The target was the type II secretory pathway predicted ATPase ExeA.

Target sequence: MLIGEVAIYDFINATSEMASRFDLIAVPRWQYDETYLMLLDSLEAALPLARSSDLSNQPLARLIYSLSEGLIGEIVAIVTKAAVAATRSGSERITKATLDELRHVPISQRRNSALRESLL

Starting antibody Fv: VH: EVQLVESGGGLVQPGGSLRLSCAASGFTIIYNQMNWVRQAPGKGLEWVGEIQSIFKGSTTHYAESVKGRFTISRDDSKNSLYLQMNSLKTEDTAVYYCARYLKPGSSGSWRRGGLDPWGQGTTVTVSS VL: DIVMTQTPLSLSVTPGQPASISCKSSQSLLDSKGNTLLNWVLQKPGQSPQRLIYEVSNRFSGVPDRFSGSGSGTDFTLKISRVEAEDVGVYYCMQILELPTFGQGTKLEIK

All structures, and every rise or fall in binding, were computed predictions that no measurement confirmed.

We began with heavy-chain S107T, numbering sequentially along each chain. In the starting design, Ser107 sat in CDR-H3 and only grazed the target's Asp54 and Asn57. Predicted affinity stayed about the same. Threonine brushed the same two residues, so its extra methyl group probably found little to do. The starting design remained the template, meaning the best design so far, on which the next variant was built.

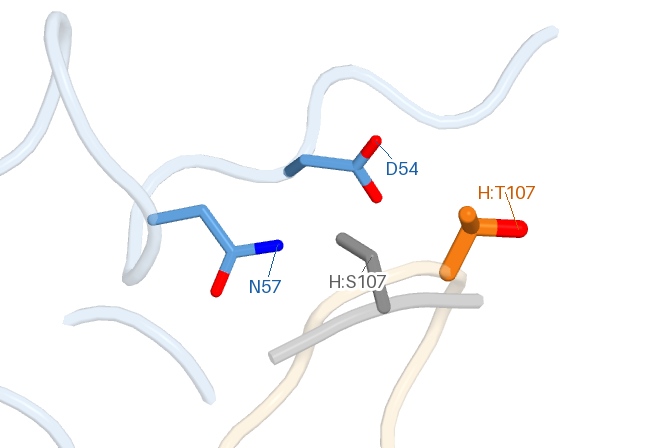
Heavy-chain S107T beside target Asp54 and Asn57, with the old side chain in gray, the new one in orange and target residues in blue. In every panel, a dashed line is a polar contact in that particular model; the discussion ignores those that don't recur across predictions.

Next came heavy-chain R100S, at the base of CDR-H3, where arginine made light contact with target Met38. There was no appreciable predicted gain or loss. Serine had no lasting contact with the target, and heavy-chain Lys103 lost its packing against target Ala45. Apparently neither contact contributed much in this template.

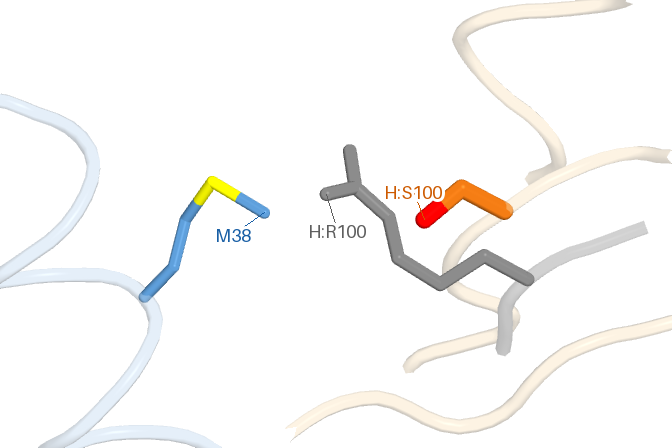
Heavy-chain R100S, shown with target Met38.

Heavy-chain R111Y replaced a CDR-H3 arginine that formed a salt bridge with target Asp41. Predicted affinity held level. Tyrosine hydrogen-bonded to Asp41 and lay against both it and Met38, while heavy-chain Trp110 picked up target Glu34. These contacts may have compensated for the salt bridge, but an even trade left the template unchanged.

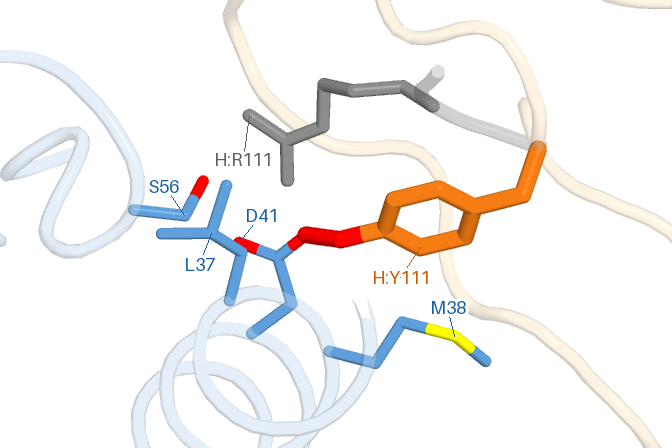
Heavy-chain R111Y near target Leu37, Met38, Asp41 and Ser56, with the old binder laid onto the new pose.

Its neighbor Arg112 made another salt bridge, to target Glu34, and heavy-chain R112N put a short, neutral amide there. Again the prediction hardly moved. Asparagine kept no steady hold on the target, although heavy-chain Arg111 gained a hydrogen bond to target Ser56. Salt bridges that compete with water often bring little net benefit, which may have been the case here.

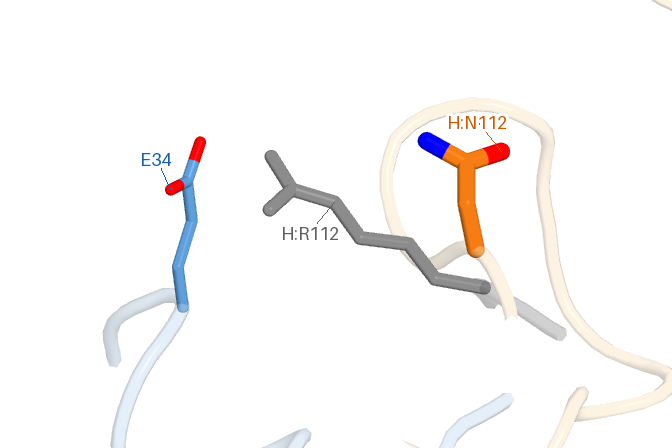
Heavy-chain R112N, shown with target Glu34.

In CDR-H2, heavy-chain F55M changed a phenylalanine that nestled among the target's helical residues Met18, Leu39, Ser42 and Leu43. The result was a large predicted loss. The variant could not be placed reliably on the target, so there were no new contacts to read. Methionine is hydrophobic too, but its flexible chain probably could not fill the site as the rigid ring had.

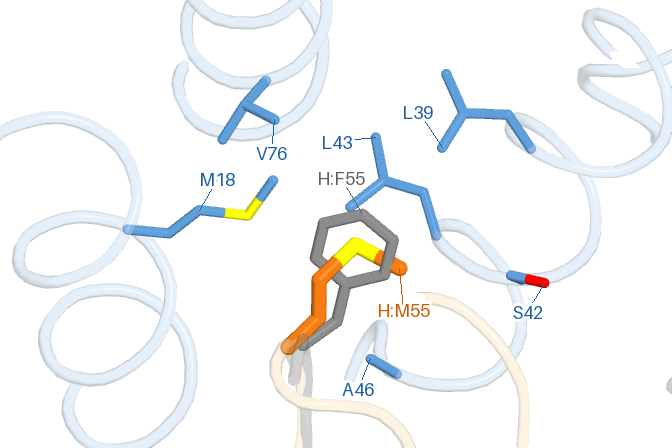
Heavy-chain F55M laid onto the earlier design's pose, among target Met18, Leu39, Ser42 and Leu43.

One position along, heavy-chain K56I replaced a lysine resting on target Ala46. Predicted affinity decreased sharply, and no dependable binding pose emerged. That modest contact does not explain so large an effect. Perhaps the branched isoleucine fitted poorly where a slender side chain had lain, or perhaps the positive charge mattered. Lys56 stayed.

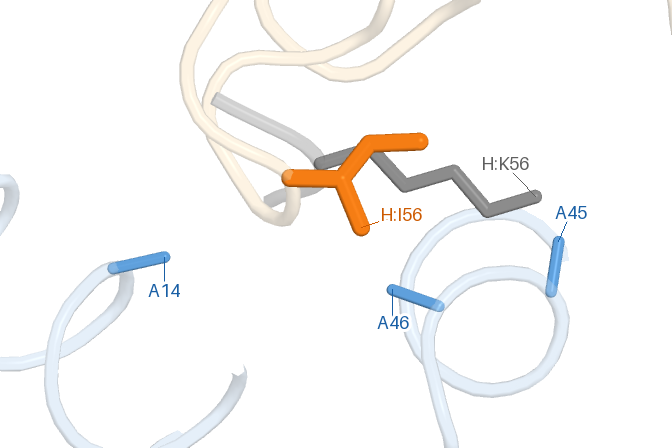
Heavy-chain K56I near target Ala14, Ala45 and Ala46.

Heavy-chain F55Y returned to the ring that touched target Met18, Leu39, Ser42 and Leu43, and added only a hydroxyl group. This too brought a large predicted loss, with the pose left uncertain. A polar tip was probably hard to accommodate in a snug, largely nonpolar pocket. Together with the methionine variant, it suggested that the site selected for both shape and hydrophobicity.

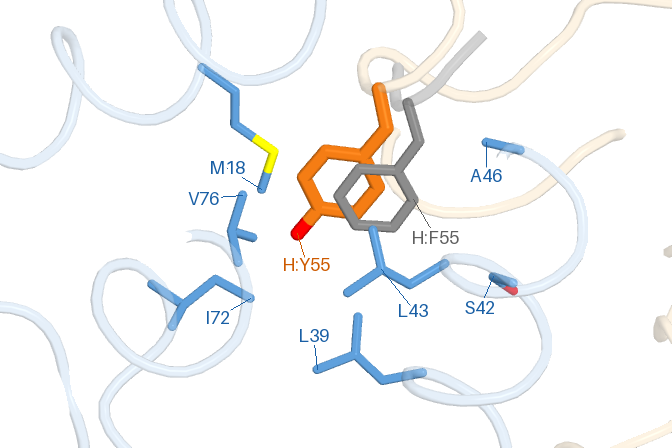
Heavy-chain F55Y laid onto the earlier design's pose, near target Met18, Leu39, Leu43, Ile72 and Val76.

Back in CDR-H3, heavy-chain K103L changed the lysine that lay against target Ala45. Predicted affinity increased. Leucine kept Ala45 and also reached Asp41, a turn away on the same helix. Meanwhile, heavy-chain Lys56 gained contact with target Ala45, and heavy-chain Trp110 with target Glu34. A compact nonpolar side chain probably sat more closely on the helix and helped its neighbors settle. This variant became the template.

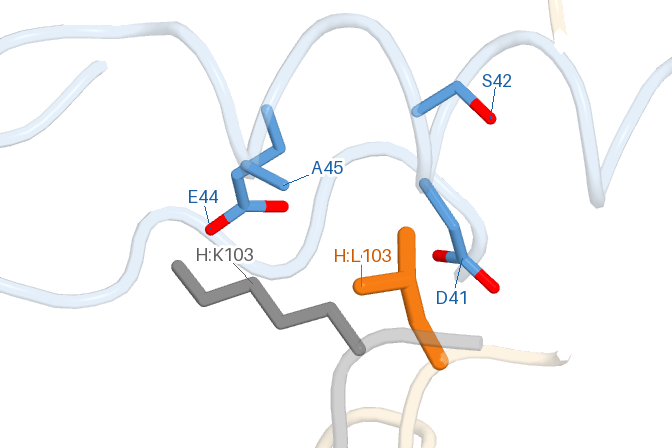
Heavy-chain K103L beside target Asp41, Ser42, Glu44 and Ala45.

Heavy-chain Y31W took us to CDR-H1. Tyr31 pressed against target Trp30, Leu39 and Ile72, and its backbone hydrogen-bonded to target Ser42. Predicted affinity was essentially unchanged. Tryptophan preserved all of this and reached target Phe22 as well, so the site seemed to have room for a larger ring without rewarding it. The mutation was not carried forward.

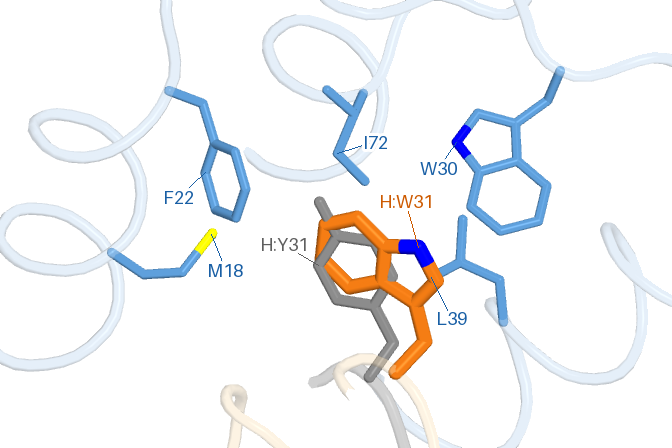
Heavy-chain Y31W among target Met18, Phe22, Trp30, Leu39 and Ile72.

Heavy-chain R100E reversed the charge of Arg100, which in this template packed against target Met38. The outcome was a predicted loss. Glutamate only skimmed Met38. Since serine had been tolerated here in the earlier template, losing the arginine was probably not the whole story. A negative charge may have been unwelcome opposite a target surface bearing Glu34 and Asp41.

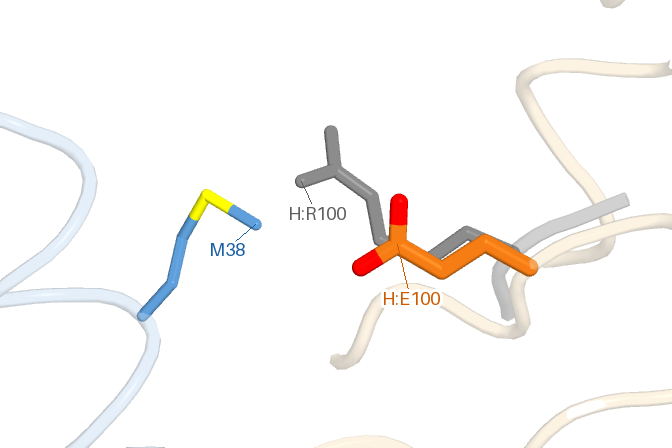
Heavy-chain R100E, shown with target Met38.

Heavy-chain S107D revisited the CDR-H3 serine that lightly touched target Asp54 and Asn57. Predicted affinity decreased steeply, and no trustworthy pose remained. Threonine had been harmless here, which pointed to charge more than size. Aspartate may have been repelled by target Asp54, so even a position with little contact could restrict the choice of side chain.

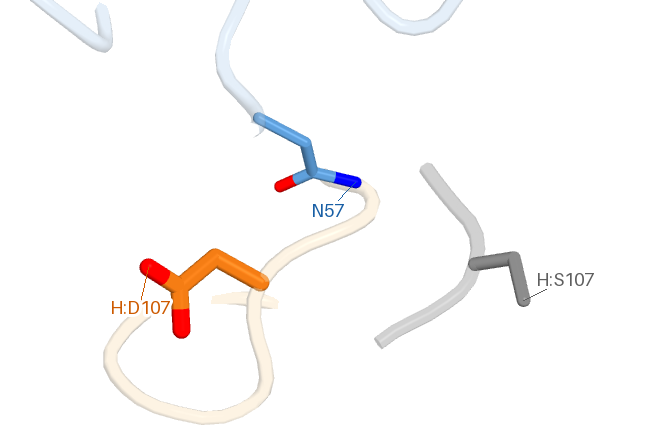
Heavy-chain S107D laid onto the earlier design's pose, beside target Asn57.

With heavy-chain F27Y, the mutation fell on a CDR-H1 phenylalanine that had no sustained contact with the target. The variant was on a par with the template in predicted affinity. Tyrosine did not engage the target either. This ring probably served to support the loop, a job that either residue could do.

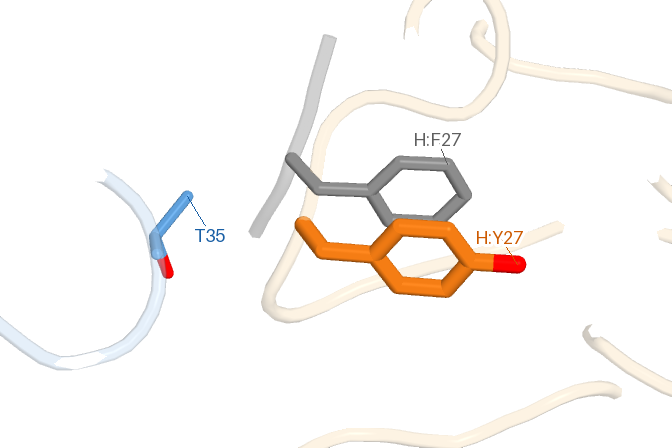
Heavy-chain F27Y, shown with target Thr35.

Heavy-chain Y31F removed the hydroxyl from Tyr31, the ring that lay against target Trp30, Leu39 and Ile72. This gave a predicted gain. Phenylalanine kept those contacts and the backbone hydrogen bond to target Ser42, and added target Phe22, although heavy-chain Leu102 lost its packing against target Met38. Tryptophan had also reached Phe22 without benefit, so that contact alone was an unlikely explanation. More plausibly, a smaller ring with no polar group suited this hydrophobic cluster. The template now carried K103L+Y31F.

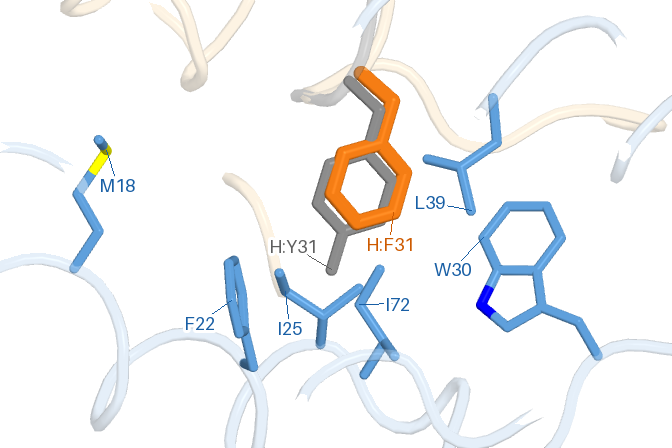
Heavy-chain Y31F among target Met18, Phe22, Ile25, Trp30, Leu39 and Ile72.

Heavy-chain S109N altered a CDR-H3 serine that hydrogen-bonded to target Glu34. Predicted affinity showed no real change. Asparagine lost the bond and formed nothing stable in its place. As with heavy-chain Arg112, a polar link to Glu34 appeared dispensable, and the template stayed as it was.

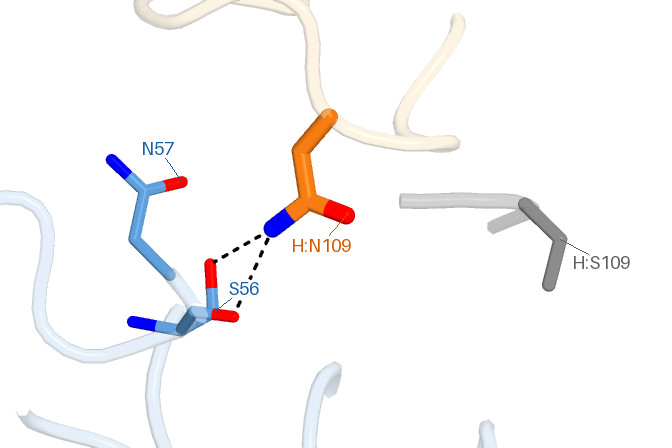
Heavy-chain S109N near target Ser56 and Asn57, with the old binder laid onto the new pose.

In CDR-H1, heavy-chain I30Y enlarged an isoleucine that just reached target Ile25. Predicted affinity decreased. Yet tyrosine packed against target Arg21 and Ile25 and hydrogen-bonded to Arg21, and a close approach of like charges between heavy-chain Arg74 and target Arg21 disappeared. These contacts looked favorable and did not explain the result. The bulky ring may have strained the loop, and Ile30 was retained.

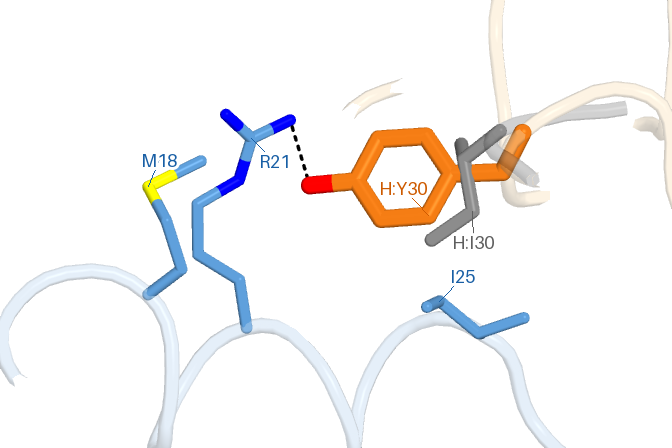
Heavy-chain I30Y beside target Met18, Arg21 and Ile25.

Heavy-chain N32M replaced a CDR-H1 asparagine that made only glancing contact with target Met38 and Ser42. Here we saw a predicted gain. Methionine settled against Met38, and heavy-chain Leu102 regained its own contact with that residue. A longer, nonpolar side chain probably covered the target's methionine better than a short amide could. The mutation was kept.

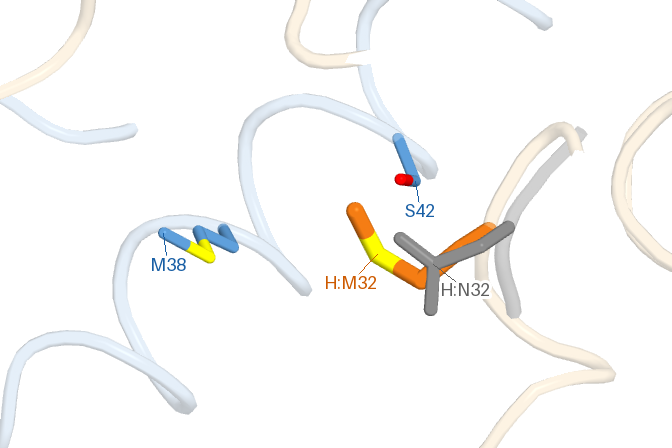
Heavy-chain N32M beside target Met38 and Ser42.

The best design overall was therefore heavy-chain K103L+Y31F+N32M, with the light-chain sequence unchanged. It showed a large predicted gain over the start, and its interface was modelled with confidence.

Final antibody Fv: VH: EVQLVESGGGLVQPGGSLRLSCAASGFTIIFMQMNWVRQAPGKGLEWVGEIQSIFKGSTTHYAESVKGRFTISRDDSKNSLYLQMNSLKTEDTAVYYCARYLLPGSSGSWRRGGLDPWGQGTTVTVSS VL: DIVMTQTPLSLSVTPGQPASISCKSSQSLLDSKGNTLLNWVLQKPGQSPQRLIYEVSNRFSGVPDRFSGSGSGTDFTLKISRVEAEDVGVYYCMQILELPTFGQGTKLEIK

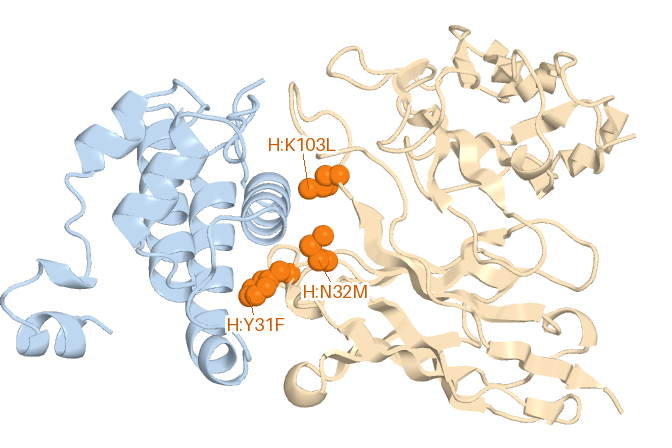
The whole final complex, with the target in pale blue, the binder in pale orange and the side chains of heavy-chain K103L+Y31F+N32M as orange spheres.

So what did this target want from a binder? The predictions favored well-fitted nonpolar side chains against its helices, all supplied by the heavy chain. At the center were two phenylalanines. Heavy-chain Phe55 sat among target Met18, Leu39, Ser42, Leu43 and Val76. Heavy-chain Phe31, in the final model, met target Ile25, Trp30, Leu39 and Ile72, with its backbone bonded to Ser42. Around them, the predictions favored methionine at heavy-chain position 32, joining Arg100 and Leu102 over target Met38, and leucine at heavy-chain position 103, across target Asp41 and Ala45. Heavy-chain Trp110, which was never varied, extended the packing over target Glu34, Leu37 and Met38.

Among the polar positions, the predictions favored keeping heavy-chain Lys56 against target Ala45 and Ala46, and a small, neutral residue at heavy-chain position 107, where serine ended up hydrogen-bonded to target Asn57. Heavy-chain position 111 could meet target Asp41 with either arginine or tyrosine, and the polar links to target Glu34 could each be given up at little predicted cost.

The things to avoid, by the same predictions, were acidic residues at heavy-chain positions 100 and 107, methionine or tyrosine at 55, isoleucine at 56 and tyrosine at 30. Extra contacts alone did not ensure a predicted gain. Each increase in predicted affinity came from exchanging a charged or polar side chain for a nonpolar one that appeared to fit the surface opposite.